# Designing a minibinder against a DjlA domain protein

The target is a co-chaperone DjlA N-terminal domain-containing protein from *Spirosoma*.

Target sequence: MAVQDLYMGLGALAYAVAKADGQLHSAESRAIRELLEAEPFGDVARCAFTLKEFHNDSPEEAYQFALRYFEANKRFLDRQRKFHFLRIAHTIADSHNDISDCERALLDRLKADLETL

Starting binder sequence: MSKEEIAKEAREVLKEAKKLPPMSDKERDAVETAEDFLVNLPTSDDETYLRILKELIKFLRKMIEERRRRR

Folding the sequences together gives this model.
């Protein structure tokens, strides 16, 4: 596989976090796409996010999609990238007024799942 | 089908999609994302990029069909 496939996962993860409480408005979507644009292979990540949004996938479907891509490409997912992806997920969650119970649970899960890769 | 042929199809479908007014902010944003992706498409035959191109074609065609049905 290829390092850019990690960024397919990152885009889906960003969507899962943003959609975790069921609300994903256009202003938030635009801010997330701008955040992803700064990443290596940001074009891949933005498309993955947008395709999940267009298809209105559930947060769980998007999360599992992300994990499949991370696992398939774990040889490129070192500790620095794991930490960086987790920070991006936290940034997205913090864009809300309050972190929801759903977002908190998802971030805790992400940390644990990334540690087992 | 080659990446060049798939990319050509994606650009043609995007052109058709842009002739129709967007139905929502999400549709407008998705079309912009697809356009930016195609403008910056690398020359390599990367499997990740081929998968994305195919998904963009499906997405854009679905959007065009939905607009025609709502007329």

All structures and outcomes here come from computation, not from experiment.

## Design 1

Problem: How is the binder mutation p.Phe37Leu expected to affect binding?

Solution: Predicted binding is greatly impaired. Phe37, in binder helix 2, rests against target Asp43 and Cys47. With the smaller leucine, no reliable complex emerges, suggesting that the starting binder depends on the ring's broad surface.

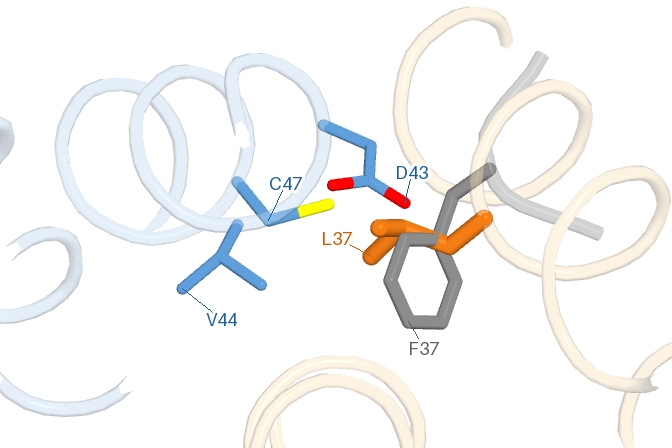
p.Phe37Leu overlaid on the parent pose, with the old side chain gray, the new one orange, and target Asp43, Val44 and Cys47 blue. In every panel, a dashed line is a polar contact in that particular model; the discussion ignores those that don't recur across predictions.

## Design 2

Problem: Does p.Asp25Ala reduce binding?

Solution: No, predicted binding holds. Either side chain only grazes target Ser26, so this helix 2 carboxylate seems dispensable. Binder Thr33 loses its packing against target Thr50, and the parent sequence stays.

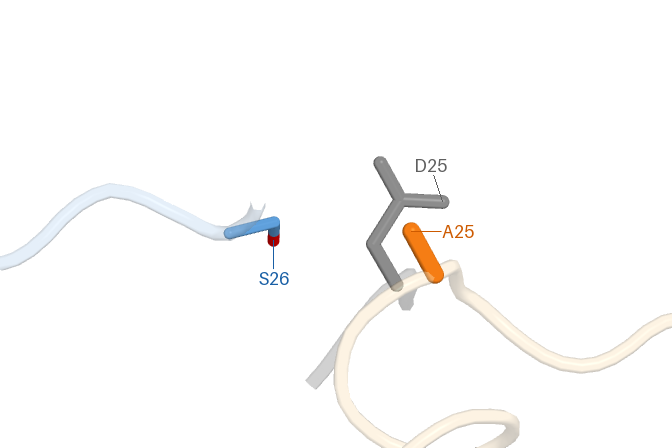
p.Asp25Ala beside target Ser26.

## Design 3

Problem: Would p.Asn40Arg make a stronger or weaker candidate?

Solution: Much weaker, the prediction suggests. Binder Asn40, in helix 2, has no consistent target partner, so lost contacts cannot explain why the arginine variant fails to dock convincingly.

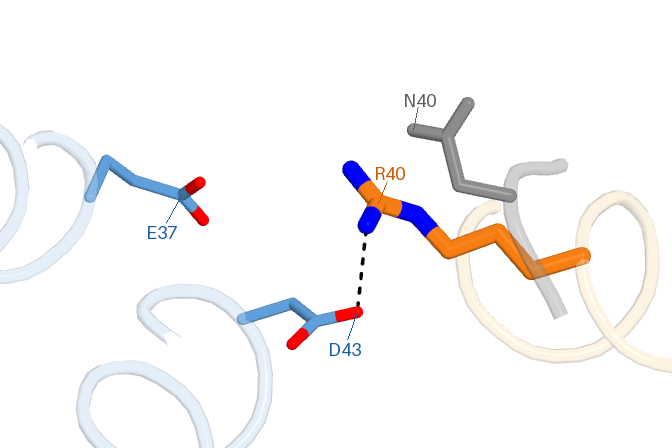
p.Asn40Arg near target Glu37 and Asp43.

## Design 4

Problem: What is the expected outcome of p.Phe37Asn?

Solution: Modelled binding is severely impaired, with no dependable placement. A small polar amide probably cannot replace the ring's packing against target Asp43 and Cys47.

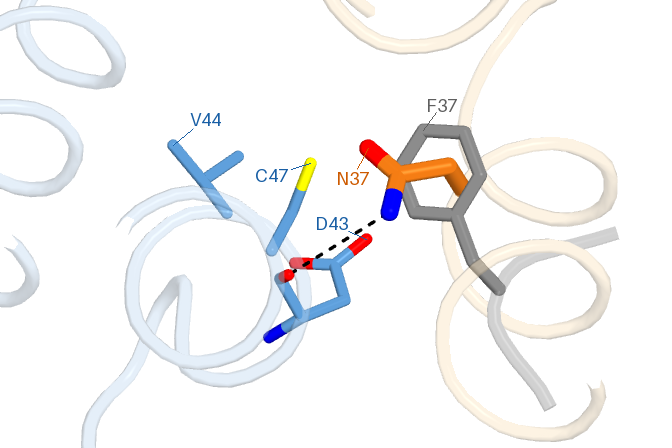
p.Phe37Asn with target Asp43, Val44 and Cys47.

## Design 5

Problem: Do p.Lys26Ala and p.Asp46Glu together reduce binding?

Solution: Yes, predicted binding falls sharply. In the parent sequence, helix 2's Lys26 lies against target Glu53, and the loop's Asp46 hydrogen-bonds to target Gln4. Shortening one and lengthening the other leaves docking uncertain, and either could be responsible.

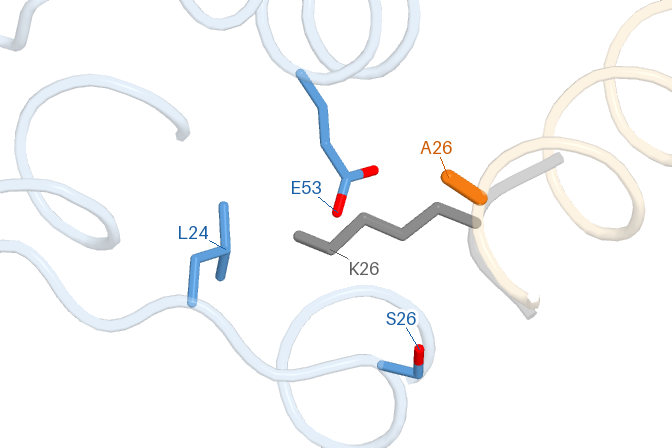
p.Lys26Ala overlaid on the parent pose near target Leu24, Ser26 and Glu53.

## Design 6

Problem: Would p.Asp36Glu strengthen or weaken binding?

Solution: Neither; it is predicted to be equivalent. Both acids form a salt bridge from helix 2 to target Arg46, whose flexibility probably accommodates the extra length. The parent sequence keeps aspartate.

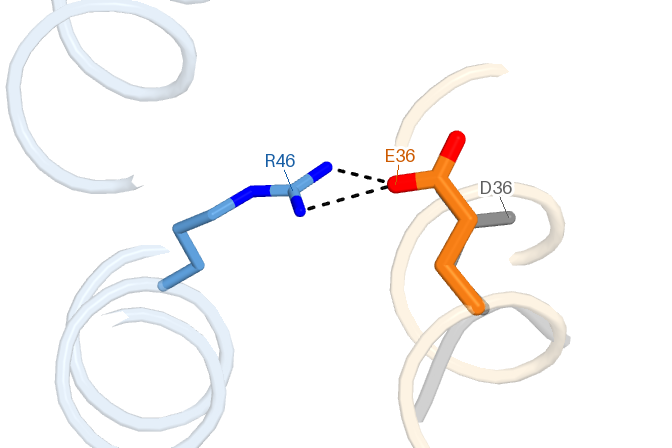
p.Asp36Glu beside target Arg46.

## Design 7

Problem: How should p.Thr33Tyr compare with the parent sequence?

Solution: Expected binding is far poorer. Binder Thr33, in helix 2, nestles against target Arg46, Cys47 and Thr50. Tyrosine gives no credible complex, plausibly because its ring is too large for that space.

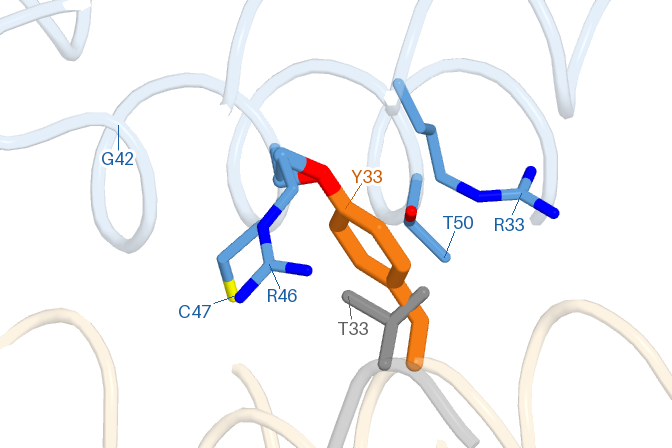
p.Thr33Tyr among target Arg33, Arg46, Cys47 and Thr50.

## Design 8

Problem: Do p.Glu32Gln and p.Phe37Lys reduce binding?

Solution: Yes, predicted binding drops steeply, and docking is unresolved. Binder Glu32, in helix 2, has no lasting target contact. Replacing the ring beside target Asp43 and Cys47 with a flexible, charged chain is the likelier cause, though it is not isolated.

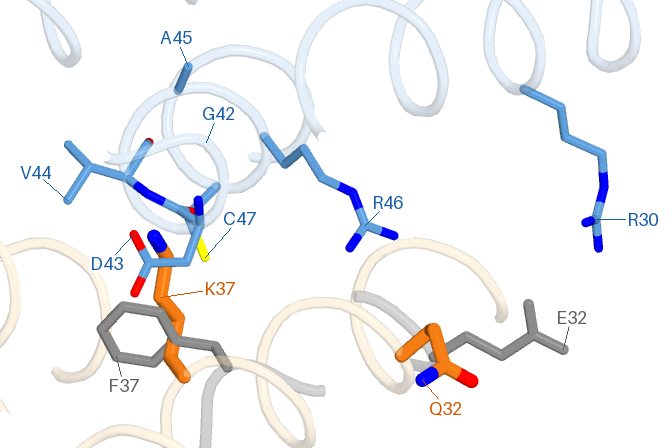
p.Glu32Gln and p.Phe37Lys overlaid on the parent pose near target Arg30, Asp43, Arg46 and Cys47.

## Design 9

Problem: Would p.Lys26Arg with p.Tyr49Trp be stronger or weaker?

Solution: Far weaker in the prediction, with no settled arrangement. Binder Tyr49, in helix 3, hydrogen-bonds to target Asp43 and leans against Asp43 and Val44. Tryptophan adds bulk and lacks the hydroxyl, but arginine could also disturb the contact with target Glu53.

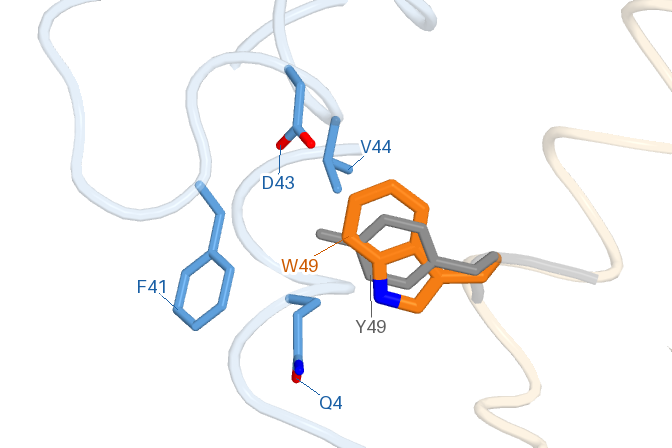
p.Tyr49Trp with target Gln4, Phe41, Asp43 and Val44.

## Design 10

Problem: What binding outcome is expected for p.Lys26Ile?

Solution: Predicted binding is greatly impaired, and the binder cannot be placed reliably. Isoleucine removes a positive charge beside target Glu53 and branches close to the helix backbone; either feature might matter.

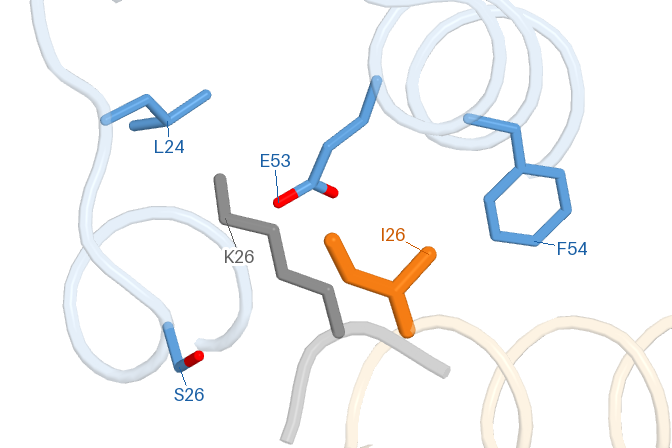
p.Lys26Ile near target Leu24, Ser26, Glu53 and Phe54.

## Design 11

Problem: Does p.Ala30Ser reduce binding?

Solution: No, it increases predicted binding and joins the parent sequence. In helix 2, alanine brushes target Thr50, while serine lightly touches target Arg33 too. Binder Thr33 gains a hydrogen bond to that arginine, while binder Asp29 loses its salt bridge to it and its packing against target Arg30 and Arg33. A small hydroxyl may suit this polar patch, though these mixed changes do not fully explain the gain.

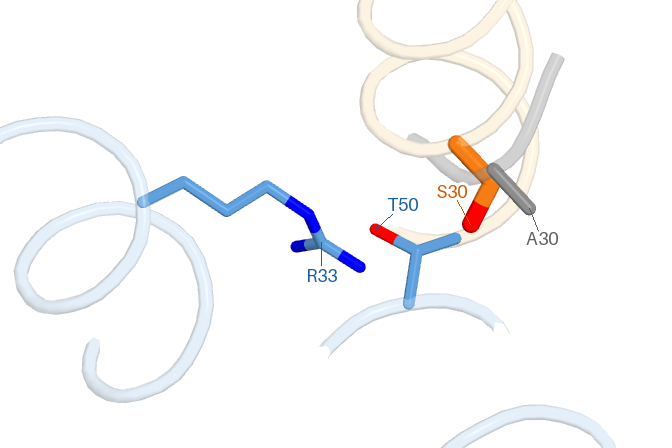
p.Ala30Ser beside target Arg33 and Thr50.

## Design 12

Problem: Would p.Ser30Thr with p.Phe37Glu bind more strongly or weakly?

Solution: Much more weakly, by prediction, with no trustworthy complex. Threonine adds a methyl near target Arg33 and Thr50, while glutamate replaces the ring beside target Asp43. Repulsion between the acids is plausible, but the mutations' effects cannot be separated.

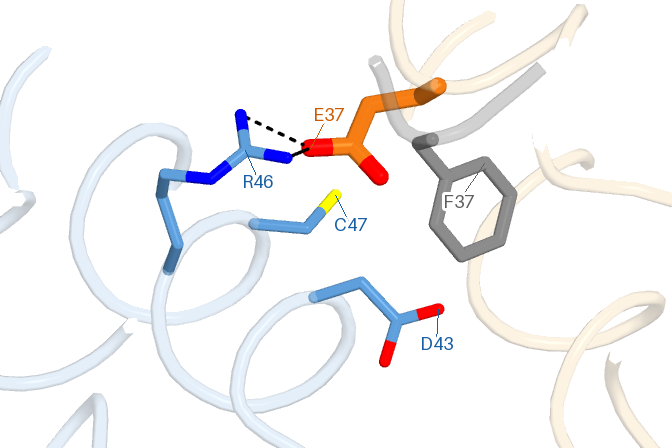
p.Phe37Glu with target Asp43, Arg46 and Cys47.

## Design 13

Problem: What is expected from p.Lys26Leu with p.Phe59Leu?

Solution: Predicted binding improves, and both mutations enter the parent sequence. Beforehand, binder Lys26 forms a salt bridge with target Glu53, hydrogen-bonds to the backbone of target Leu24 and touches neighboring His25 and Ser26. Leu26 instead lies against target Glu53 and Phe54. In helix 3, Leu59 preserves phenylalanine's contacts with target Leu51 and Phe54.

Binder Asp25 gains a hydrogen bond to target Ser26, although binder Thr33 loses its bond to target Arg33 and binder Arg28 nears the like-charged target Arg30. Nonpolar cover for target Phe54 may explain the improvement, but neither mutation earns the credit alone.

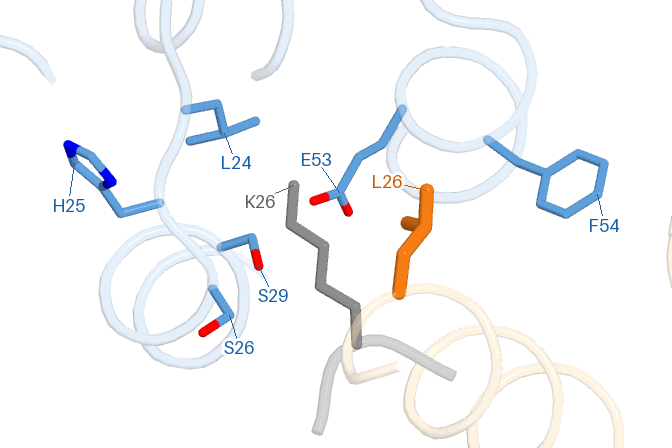
p.Lys26Leu among target Leu24, His25, Ser26, Glu53 and Phe54.

## Design 14

Problem: Does p.Glu55Ile reduce binding?

Solution: Yes, computed binding falls heavily. Binder Glu55, in helix 3, rests on target Leu51. Isoleucine looks like a natural partner for leucine, yet docking becomes unreliable, perhaps because its branched shape fits less well than glutamate's flexible chain.

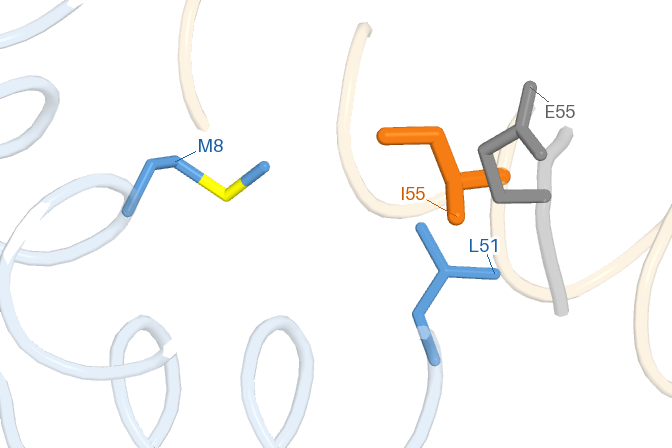
p.Glu55Ile near target Met8 and Leu51.

## Design 15

Problem: Would p.Arg51Asn with p.Met63Leu be stronger or weaker?

Solution: Neither; predicted binding is similar, and the parent sequence stays. Helix 3 gives up Arg51's salt bridge to target Asp5 and Met63's contact with target Phe54, suggesting that neither interaction is essential.

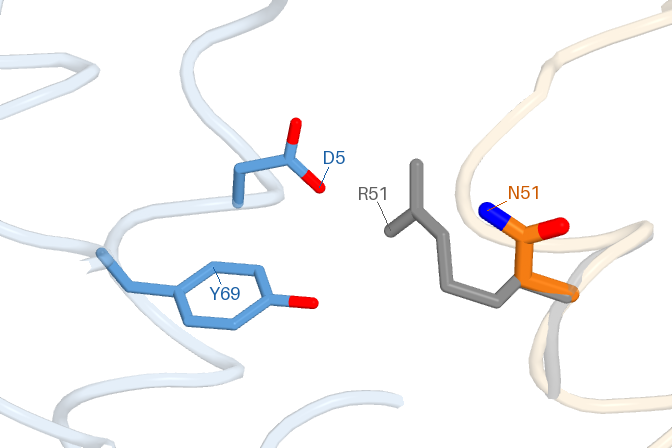
p.Arg51Asn near target Asp5 and Tyr69.

## Design 16

Problem: How is p.Met63Ile expected to fare?

Solution: Modelled binding is comparable, and the mutation is not kept. Both nonpolar side chains reach target Phe54. Meanwhile, a hydrogen bond to target Ser26 passes from binder Asp25 to Asp29.

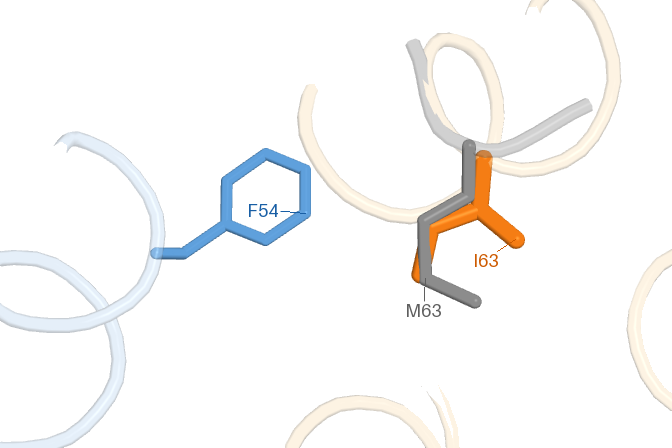
p.Met63Ile beside target Phe54.

## Design 17

Problem: Do p.Phe37Leu and p.Asp46Gly reduce binding?

Solution: Yes, predicted binding declines. Unlike in design 1, the binder docks, with Leu37 against target Asp43 and Cys47. However, glycine loses the loop's hydrogen bond to target Gln4, and binder Thr33 parts from target Thr50. A smaller packing surface, a looser loop or both could contribute.

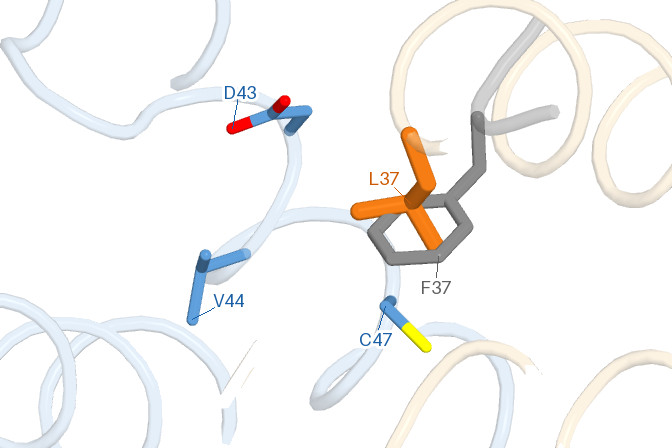
p.Phe37Leu with target Asp43, Val44 and Cys47.

## Design 18

Problem: Would p.Asp29Tyr with p.Thr48Tyr strengthen or weaken binding?

Solution: They are predicted to weaken it greatly, leaving no convincing complex. Helix 2's Asp29 forms salt bridges with target Arg30 and Arg33. Helix 3's Thr48 fits among target Gln4, Asp5, Met8 and Val44, hydrogen-bonding to Asp5. The tyrosines remove charge at the first site and may crowd the second.

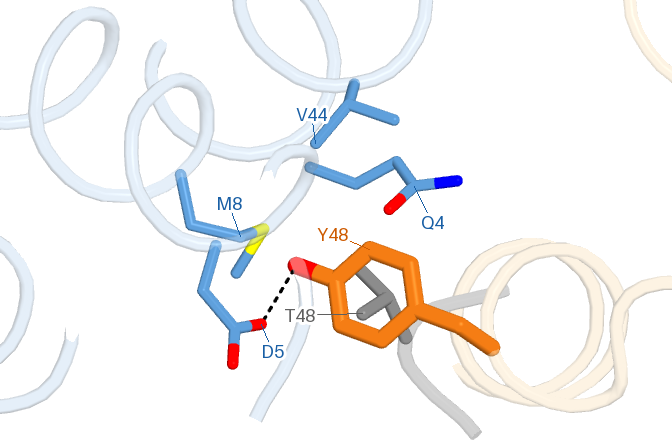
p.Thr48Tyr among target Gln4, Asp5, Met8 and Val44.

## Design 19

Problem: What outcome is expected for p.Ile52Phe with p.Leu56Pro?

Solution: Predicted binding is severely impaired, and placement is uncertain. Binder Ile52 sits against target Met8, Val44 and Cys47, while binder Leu56 skims target Cys47 and Leu51. Phenylalanine may overfill its site, and proline, lacking a backbone NH, may distort helix 3.

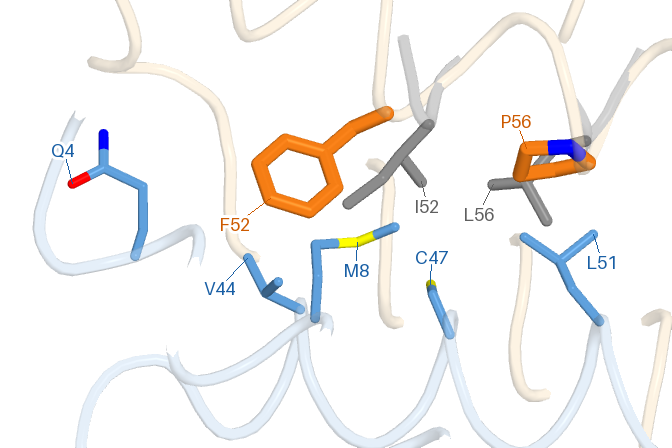
p.Ile52Phe and p.Leu56Pro overlaid on the parent pose near target Met8, Val44, Cys47 and Leu51.

## What this target wants

The best design is design 13, which carries p.Lys26Leu, p.Ala30Ser and p.Phe59Leu and is predicted to bind far better than the starting binder.

Final sequence: MSKEEIAKEAREVLKEAKKLPPMSDLERDSVETAEDFLVNLPTSDDETYLRILKELIKLLRKMIEERRRRR

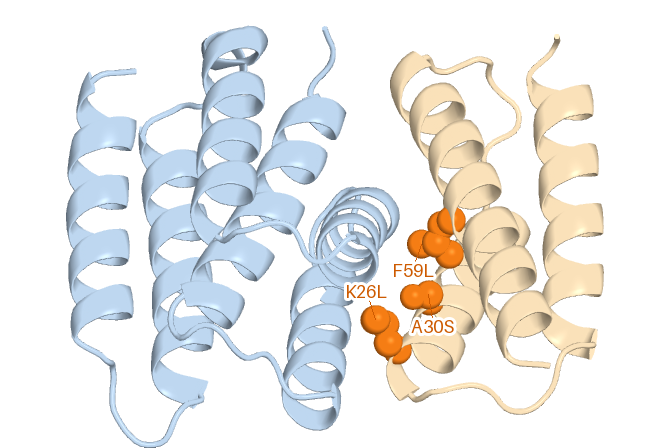
The final complex, with the target pale blue, the binder pale orange and the mutated side chains as orange spheres.

On binder helix 2, the predictions favor phenylalanine at 37 against target Asp43 and Cys47, small hydroxyl side chains at 30 and 33, and acids at 29 and 36 facing the target's arginines. Either acid serves at 36. Leucines at 26 and 59 are favored as a pair around target Phe54.

On helix 3, the favored design retains Thr48, Tyr49 and Ile52 around target Val44, with the loop's Asp46 reaching target Gln4, though these positions change only in paired mutations. Glutamate is preferred to isoleucine at 55, while 51 and 63 appear tolerant.

The predictions argue against replacing binder Phe37 with smaller or charged residues, and against tyrosine at 33, arginine at 40 or isoleucine at 26. Less certainly, they disfavor added bulk at 48, 49 and 52, and proline within helix 3.